Target, a DUF4469 domain-containing protein from the Patescibacteria group: MSDLKLEFLTLCDFAMTSSEGKLSVIGMFDRMFITQTPAKFLRFFIVAIISGKPDSEVKITYSVQSPVKKETLNPKEVNVKIGSGGRANLIVDVANFPLPETGEYKLFILANGKSLGSNSFFVSKTSTPSNKKTVN

Starting binder, a 113-residue nanobody (VHH): DVQLQASGGGSVQAGGSLRLSCVASQNLSEDYVLGWYRQVPGSQRERVALIFRVMRLYAGSVEGRFTISRDNAKNSIYLQMNNLKPEDSAVYYCRANLDRDYWGQGTQVTVSS

A model of the two together, with the target as the first chain:
Amino acid sequence: MSDLKLEFLTLCDFAMTSSEGKLSVIGMFDRMFITQTPAKFLRFFIVAIISGKPDSEVKITYSVQSPVKKETLNPKEVNVKIGSGGRANLIVDVANFPLPETGEYKLFILANGKSLGSNSFFVSKTSTPSNKKTVN
Amino acid sequence: DVQLQASGGGSVQAGGSLRLSCVASQNLSEDYVLGWYRQVPGSQRERVALIFRVMRLYAGSVEGRFTISRDNAKNSIYLQMNNLKPEDSAVYYCRANLDRDYWGQGTQVTVSS
């Protein structure tokens, strides 16, 4: 029996799937730098790869928790079809993401009401006046 | 195994309120996905509300009227149902999921016009 699993979860500058079905992930990062709070990050992408029963449909829910345990991205739900090879790519285009404070933010992924996993990203304060992204 | 006991159902006039409770036999860690589902005879069980850590998700038909919550000290999950409509009549089931599904036995909600 194929159980649902989260195989990959990251933030990045850009992601797409080619017409041939190949996934491209460009500019992966897990840290954002800001000069003041609150701030906004204008645009980034979330990429997840989920495995499960081939040809099934799965309802995926994702949300982000702030360092103070509040939602900073309202929960979103999308239907995803698992491919014949048992995998599916989820690419989420995120705009104007609120950053109310520095610290650890957690991105959670649920499938059909079951927790698949999470990943963390970190927001740090810098004296440089730009919202930079890095991978540590 | 986790055992779930649902209660708080009953009969109420349209526009009224009910609060459903679901008590778990043990503490439920934050890793559990908790929810309320409902079913009318002849239909599939549908998700009404889900709670996971800070995440709250509601069916469109109940958004703004129902509120899911949990009390970890009492091992309890709640569904506050306000402005009830006849369409809300169903058996309501609580769910807890971690490595498998655990379901309560259900509590009947009947809303008369």
């Amino acid at each position: 029996m194929s159980d649902l699993k989260l195989e990959f979860l990251t933030l990045c500058d850009f992601a797409m799937t080619s017409s041939e079905g190949k996934l491209s992930v460009i500019g992966m990062f897990d840290r954002m730098f800001i000069t003041q709070t609150p701030a906004k990050f204008l645009r980034f992408f979330i990429v997840a790869i989920i495995s499960g029963k081939p040809d099934s449909e799965v309802k995926i829910t994702y949300s982000v928790q702030s360092p103070v345990k509040k939602e900073t991205l309202n929960p979103k739900e999308v239907n995803v079809k698992i491919g014949s090879g048992g995998r599916a790519n989820l690419i989420v285009d995120v705009a104007n993401f609120p950053l109310p404070e520095t610290g650890e933010y957690k991105l959670f992924i649920l499938a059909n009401g079951k927790s698949l996993g999470s990943n963390s990203f970190f927001v740090s304060k810098t004296s440089t006046p730009s919202n930079k992204k890095t991978v540590n | 195994d986790v055992q779930l006991q649902a209660s708080g159902g009953g009969s109420v006039q349209a526009g009224g309120s009910l609060r459903l409770s679901c008590v778990a036999s043990q503490n439920l860690s934050e890793d559990y996905v908790l929810g309320w589902y409902r079913q009318v005879p002849g239909s599939q069980r549908e998700r009404v509300a889900l709670i996971f850590r800070v995440m709250r998700l509601y069916a469109g038909s109940v958004e703004g009227r129902f509120t899911i919550s949990r009390d970890n000290a009492k091992n309890s999950i709640y569904l506050q149902m306000n402005n009830l409509k006849p369409e809300d009549s169903a058996v309501y089931y609580c769910r807890a999921n971690l490595d498998r599904d655990y379901w309560g036995q259900g509590t009947q909600v009947t809303v008369s016009s």

The site spans several target strands and their adjoining loops. F108 and L110 form a hydrophobic patch, with T61, S63, Q65 and P75 nearby. Around these lie the target's acidic E71 and E77 and its lysines K69, K70, K106 and K114. The starting nanobody meets this surface mostly through CDR2, with help from V33 in CDR1, N97 in CDR3 and framework residue R47.

Numbering is sequential along each chain and follows no antibody scheme. Each step makes one change to the working design, meaning the best one so far. All structures and binding effects here are computed predictions, so experiments could show something different.

The first step is R53S, in CDR2. In simulations of the complex, this variant is predicted to bind less favorably than the starting design. Binder R53 lies against target F108, close to the like charge of target K106. Serine removes that possible repulsion and hydrogen bonds to target Q65, but gives up F108. Covering the ring with a long side chain seems to be worth more than relieving the charge, and arginine stays.

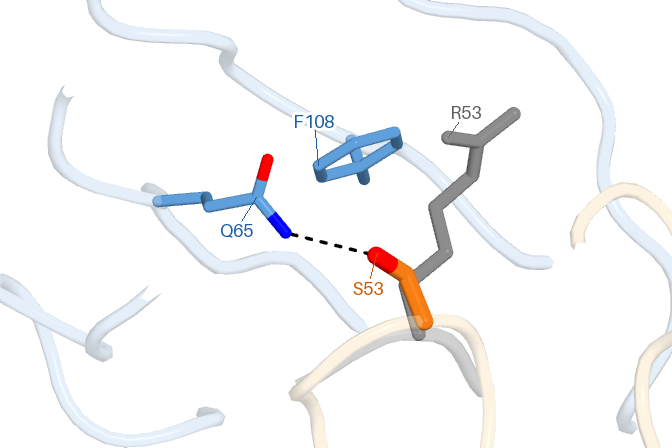
R53S beside target Q65 and F108, with the old side chain in gray, the new one in orange and target residues in blue. Only one of the repeated predictions is pictured each time, with dashes for its possible hydrogen bonds; the description keeps to bonds found in a majority of the models.

With F52I, also in CDR2, the predicted interaction is severely undermined. The binder's phenylalanine rests on target F108, L110 and S115, and with isoleucine there is no reliable placement to inspect. A shorter, branched side chain probably cannot span the patch as a flat ring does.

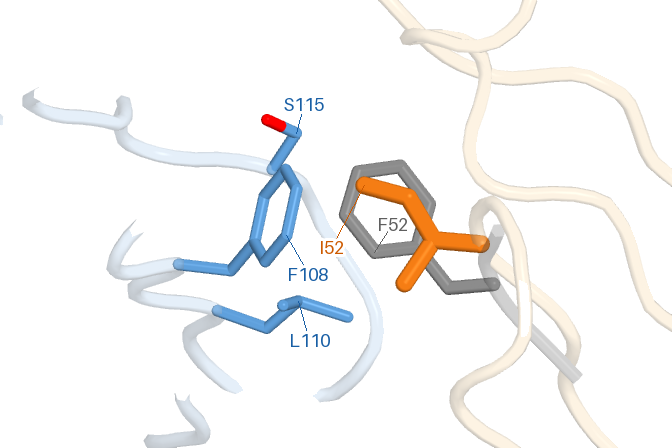
F52I with target F108, L110 and S115.

The modelled complex bearing R95E, in CDR3, is likely about as tight as that of the working design. Binder R95 only grazes target N112, G113 and K114. Glutamate might seem a natural partner for that lysine, but it makes no lasting contact with the target. The change is not carried forward.

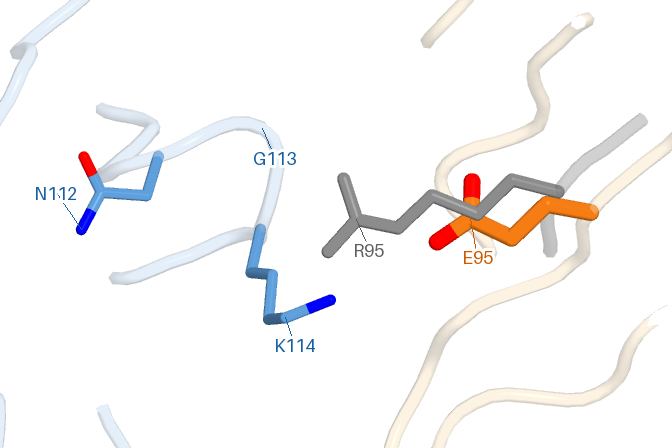
R95E near target N112, G113 and K114.

Under V33Y, in CDR1, predicted binding is greatly impaired. Binder V33 fits against target L110 and the stretch from G113 to S115. The tyrosine variant has no dependable bound arrangement, which suggests that this space is too small for its ring.

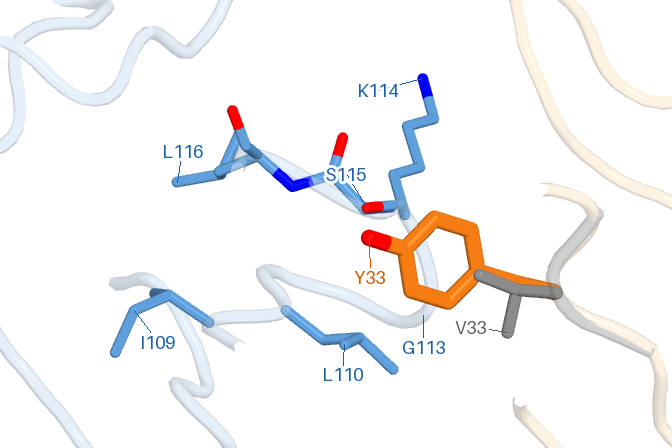
V33Y laid onto the earlier design's pose, among target L110, G113, K114 and S115.

After M55Y, in CDR2, modelled binding is far worse than that of the working design. The binder's methionine lies across target T61, P75 and L110. The variant cannot be placed with confidence, so the cause is uncertain, but a rigid ring may not fit where a flexible chain does.

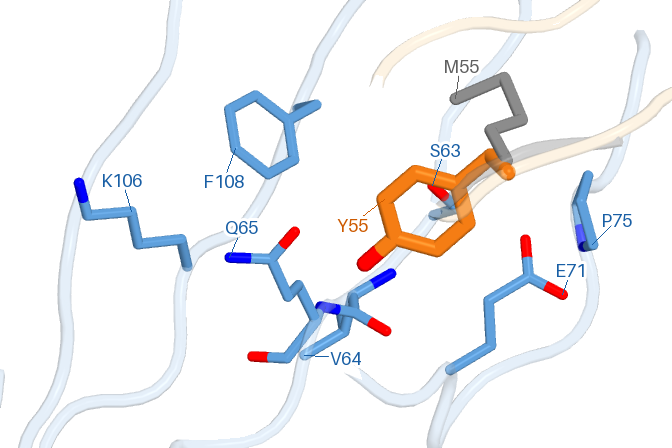
M55Y superimposed on the earlier design's pose, with target S63, Q65, E71, P75 and F108.

F52L gives a much worse binder in the prediction. As with isoleucine, no trustworthy pose emerges to replace the ring's contacts with target F108, L110 and S115. Leucine branches farther from the backbone, so isoleucine's particular branching is unlikely to be the whole problem. Hydrophobicity alone appears insufficient here.

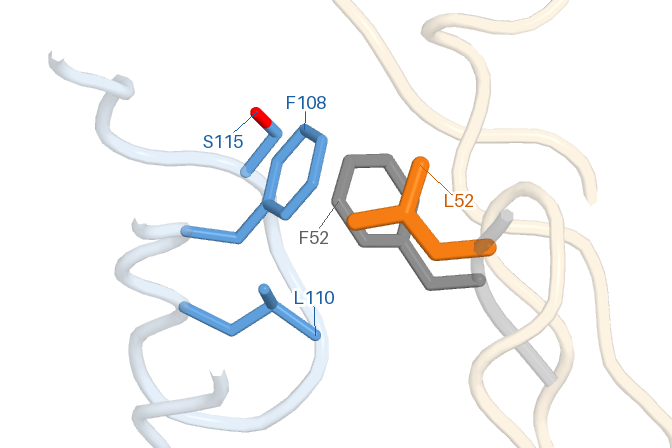
F52L against target F108, L110 and S115.

In the simulated complex, the R53P variant is predicted to bind less favorably than the working design. Proline still touches target F108, but its neighbors rearrange. Binder M55 and the backbone of R56 pick up target E71, while V54 loses it and binder L50 leaves target L110. Proline's constrained backbone may be reshaping CDR2 at a net cost.

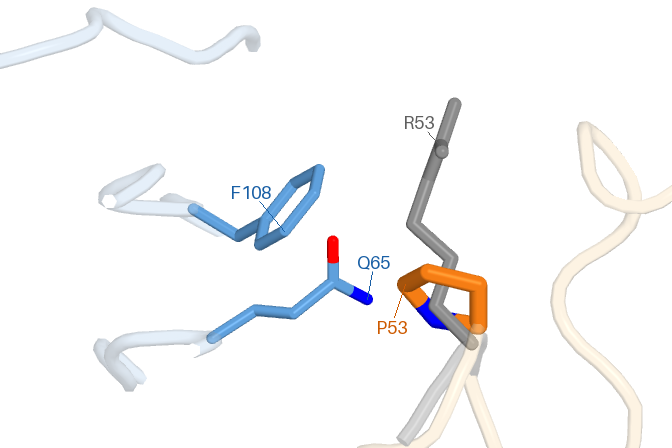
R53P with target Q65 and F108.

Due to V54K, in CDR2, the modelled interaction is weakened. The binder's valine touches target Q65, K69 and E71. Lysine keeps the first two and loses E71, despite their opposite charges, and binder M55 slips off target T61. A long, positive side chain is plausibly a poor match for a target loop that already carries K69 and K70.

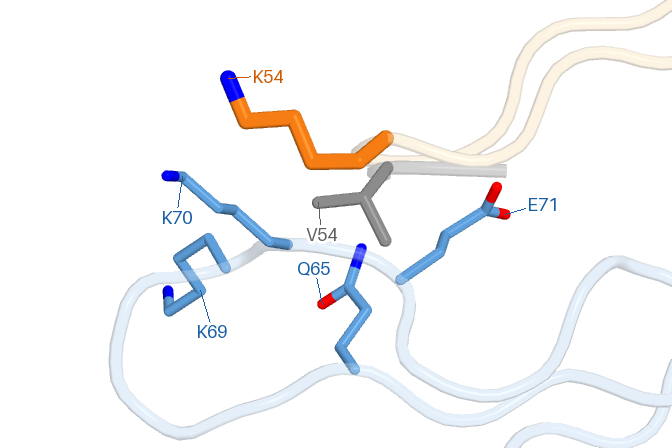
V54K beside target Q65, K69, K70 and E71.

The complex formed with M55L is expected to be tighter than with the working design. Leucine retains methionine's contacts with target T61, P75 and L110 and adds S63. Its compact, branched shape may fill this spot better, with less flexibility to lose on binding and without tyrosine's bulk. M55L joins the working design.

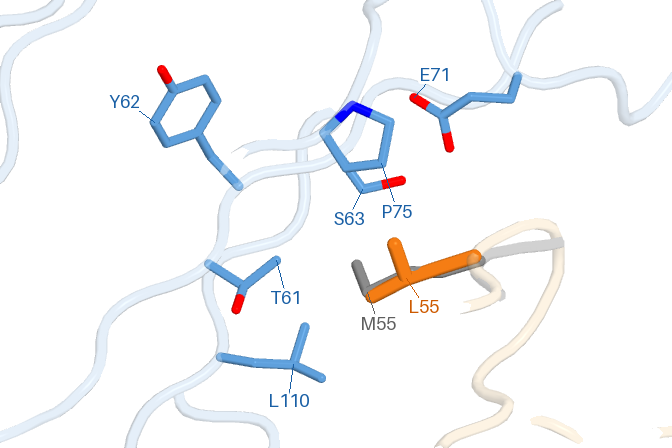
M55L among target T61, S63, P75 and L110.

Binding under L55I is predicted to be impaired. Isoleucine still meets target T61, S63 and P75 but no longer reaches L110, and binder L57 loses its contact with target P75. The two side chains are isomers, so the difference points to shape: branching next to the backbone seems to put the bulk where it is less useful. Leucine stays.

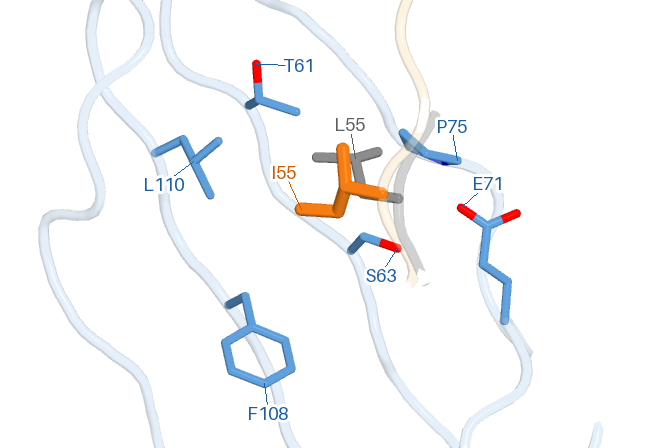
L55I with target T61, S63, P75 and L110.

After V54S, computed binding is better than that of the working design. Serine gives up valine's contact with target K69, keeps Q65, K70 and E71, and adds a hydrogen bond to E71. Farther away, binder R95 now hydrogen bonds to the backbone of target N112 and rests against G113. A small hydroxyl group probably suits this polar loop better than valine's methyl groups. The working design now carries V54S+M55L.

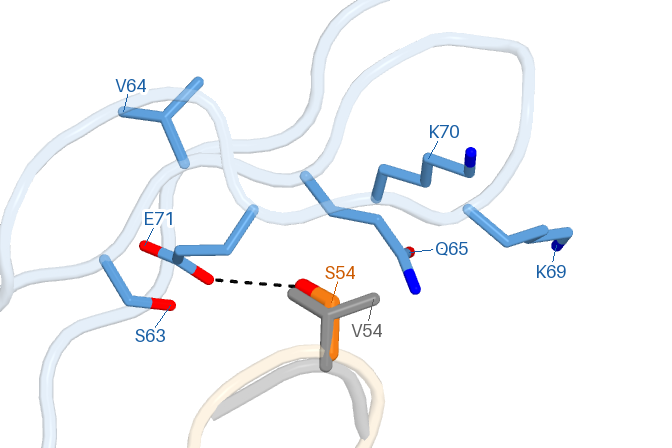
V54S beside target Q65, K69, K70 and E71.

D101W, in CDR3, makes a worse binder by prediction. The binder's aspartate only brushes target K114, and tryptophan finds no stable contact. Binder N97 gains a hydrogen bond to the backbone of target G113, but binder R95 loses its hold on N112 and G113. The cost may therefore be indirect, through a shift in CDR3.

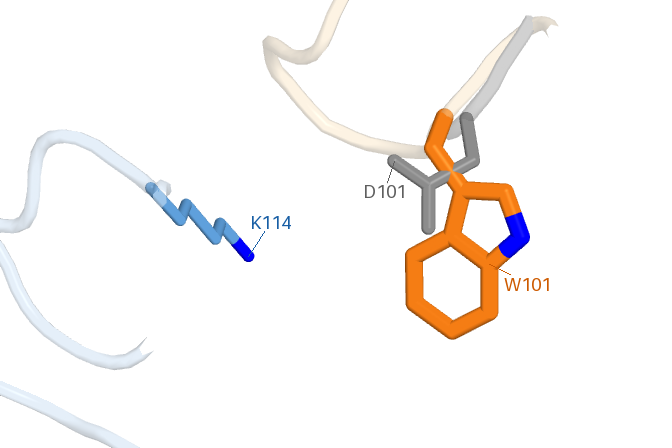
D101W near target K114.

In simulations, the R53M variant is predicted to bind less favorably than the working design. Methionine keeps target F108 and also lies against Q65 and K106, while binder E30 gains salt bridges to target K69 and K106. However, the salt bridge from binder R47 to target E77 disappears, as do the hydrogen bond from binder S54 to target E71 and the contact of binder V33 with target G113. Those losses may outweigh the gains, with arginine helping to seat the interface as a whole.

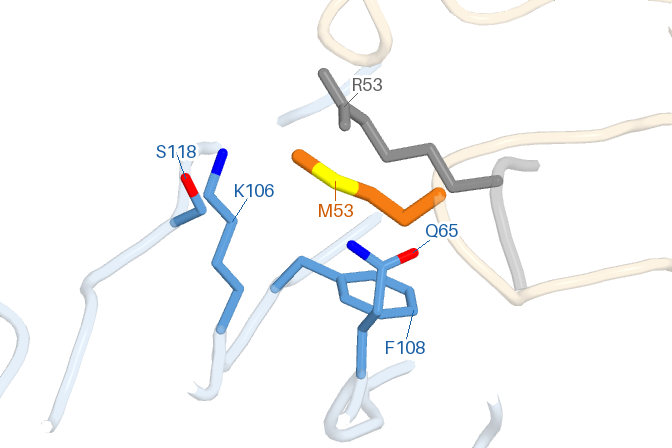
R53M with target Q65, K106, F108 and S118.

With S54N, the computed interaction is badly undermined. Asparagine trades serine's contacts, including the hydrogen bond to target E71, for a hydrogen bond to the backbone of target K69. Binder E30 gains a salt bridge to that lysine, but binder L55 comes away from target L110. Since valine and serine both fare better than the longer residues tried here, small size seems to matter before polarity.

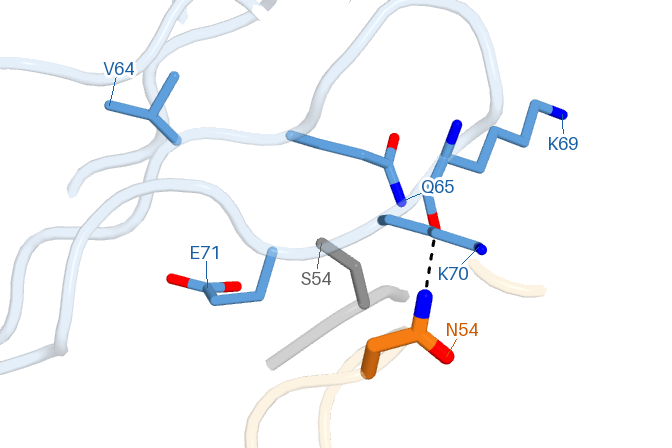
S54N beside target Q65, K69, K70 and E71.

The complex bearing F52M is expected to be much looser than that of the working design. Methionine reaches target F108 but misses L110 and S115. Binder V33 also loses target K114, and binder R95 loses target G113. New polar contacts from binder E30, R53 and S54 apparently cannot compensate, which again suggests that the ring's breadth is what counts.

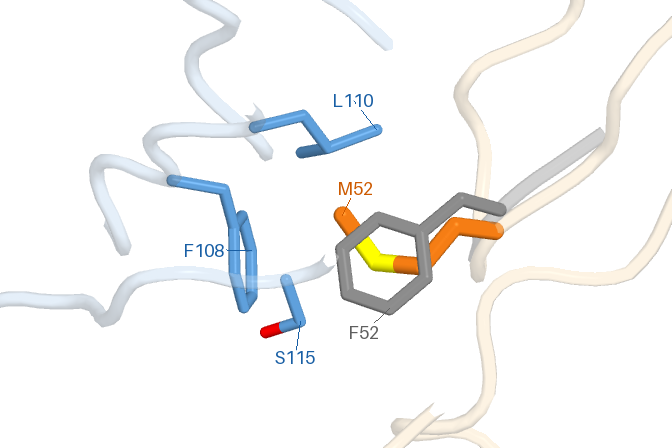
F52M with target F108, L110 and S115.

Under L50D, in CDR2, expected binding is impaired. In the working design, binder L50 only skims target L110 and G113. Aspartate keeps just a faint contact with G113, and binder V33 loses L110. The leucine may support its neighbors' packing, and a charge beside the hydrophobic patch is probably costly to shield from water.

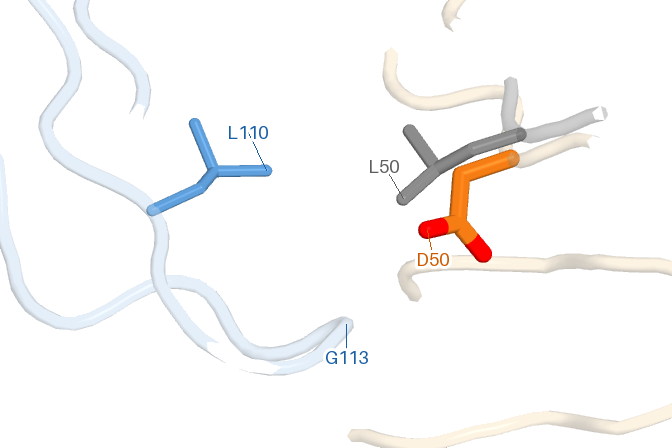
L50D near target L110 and G113.

V33L yields a far worse predicted binder. Valine's fit against target L110, G113, K114 and S115 gives way to a complex with no well-defined pose. Leucine is only one carbon larger, so together with the tyrosine result this suggests a tight limit on size or shape.

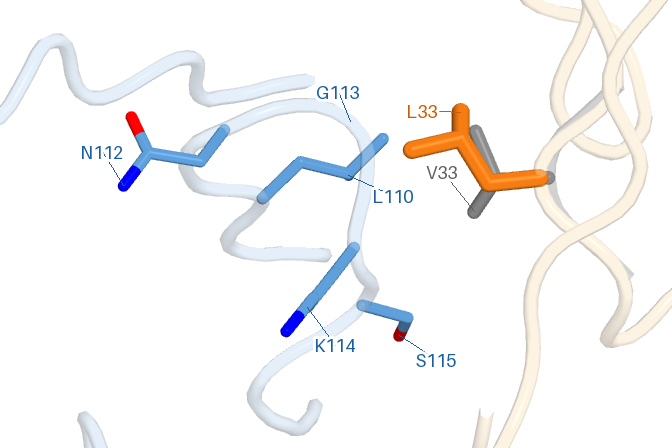
V33L laid onto the earlier design's pose, with target L110, N112, G113, K114 and S115.

The best design overall is V54S+M55L. It is predicted to bind far better than the starting nanobody, with moderate confidence in the modelled interface.

Final sequence: DVQLQASGGGSVQAGGSLRLSCVASQNLSEDYVLGWYRQVPGSQRERVALIFRSLRLYAGSVEGRFTISRDNAKNSIYLQMNNLKPEDSAVYYCRANLDRDYWGQGTQVTVSS

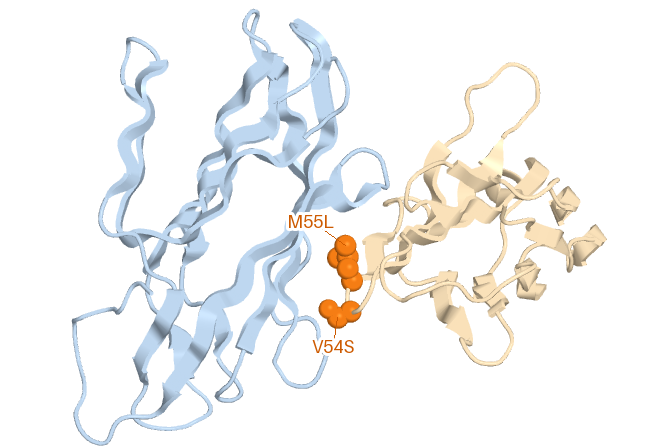
The whole final complex, with the target in pale blue, the binder in pale orange and the side chains changed by V54S+M55L as orange spheres.

For this target, the predictions favor a closely fitted hydrophobic group around target L110 and F108. On the binder, that means phenylalanine at 52 to span the patch, a small valine at 33, and leucine at 55 to reach from target L110 to S63 and P75. Binder L57 extends the contact over target T61, P75 and E77, though it is never varied.

At the polar edge, they favor serine at binder position 54, hydrogen bonded to target E71, and arginine at 53 over target F108, despite the nearby K106. The final model also pairs binder R47 with target E77, and sets binder R95 and N97 against target residues N112 to K114.

On the binder, the predictions argue against larger residues at 33 or 54, flexible or branched substitutes for the ring at 52, and tyrosine or isoleucine at 55. They also disfavor aspartate at 50, tryptophan at 101, and replacing R53 merely to remove a like charge. New polar contacts tend not to pay when they come at the expense of packing around target L110.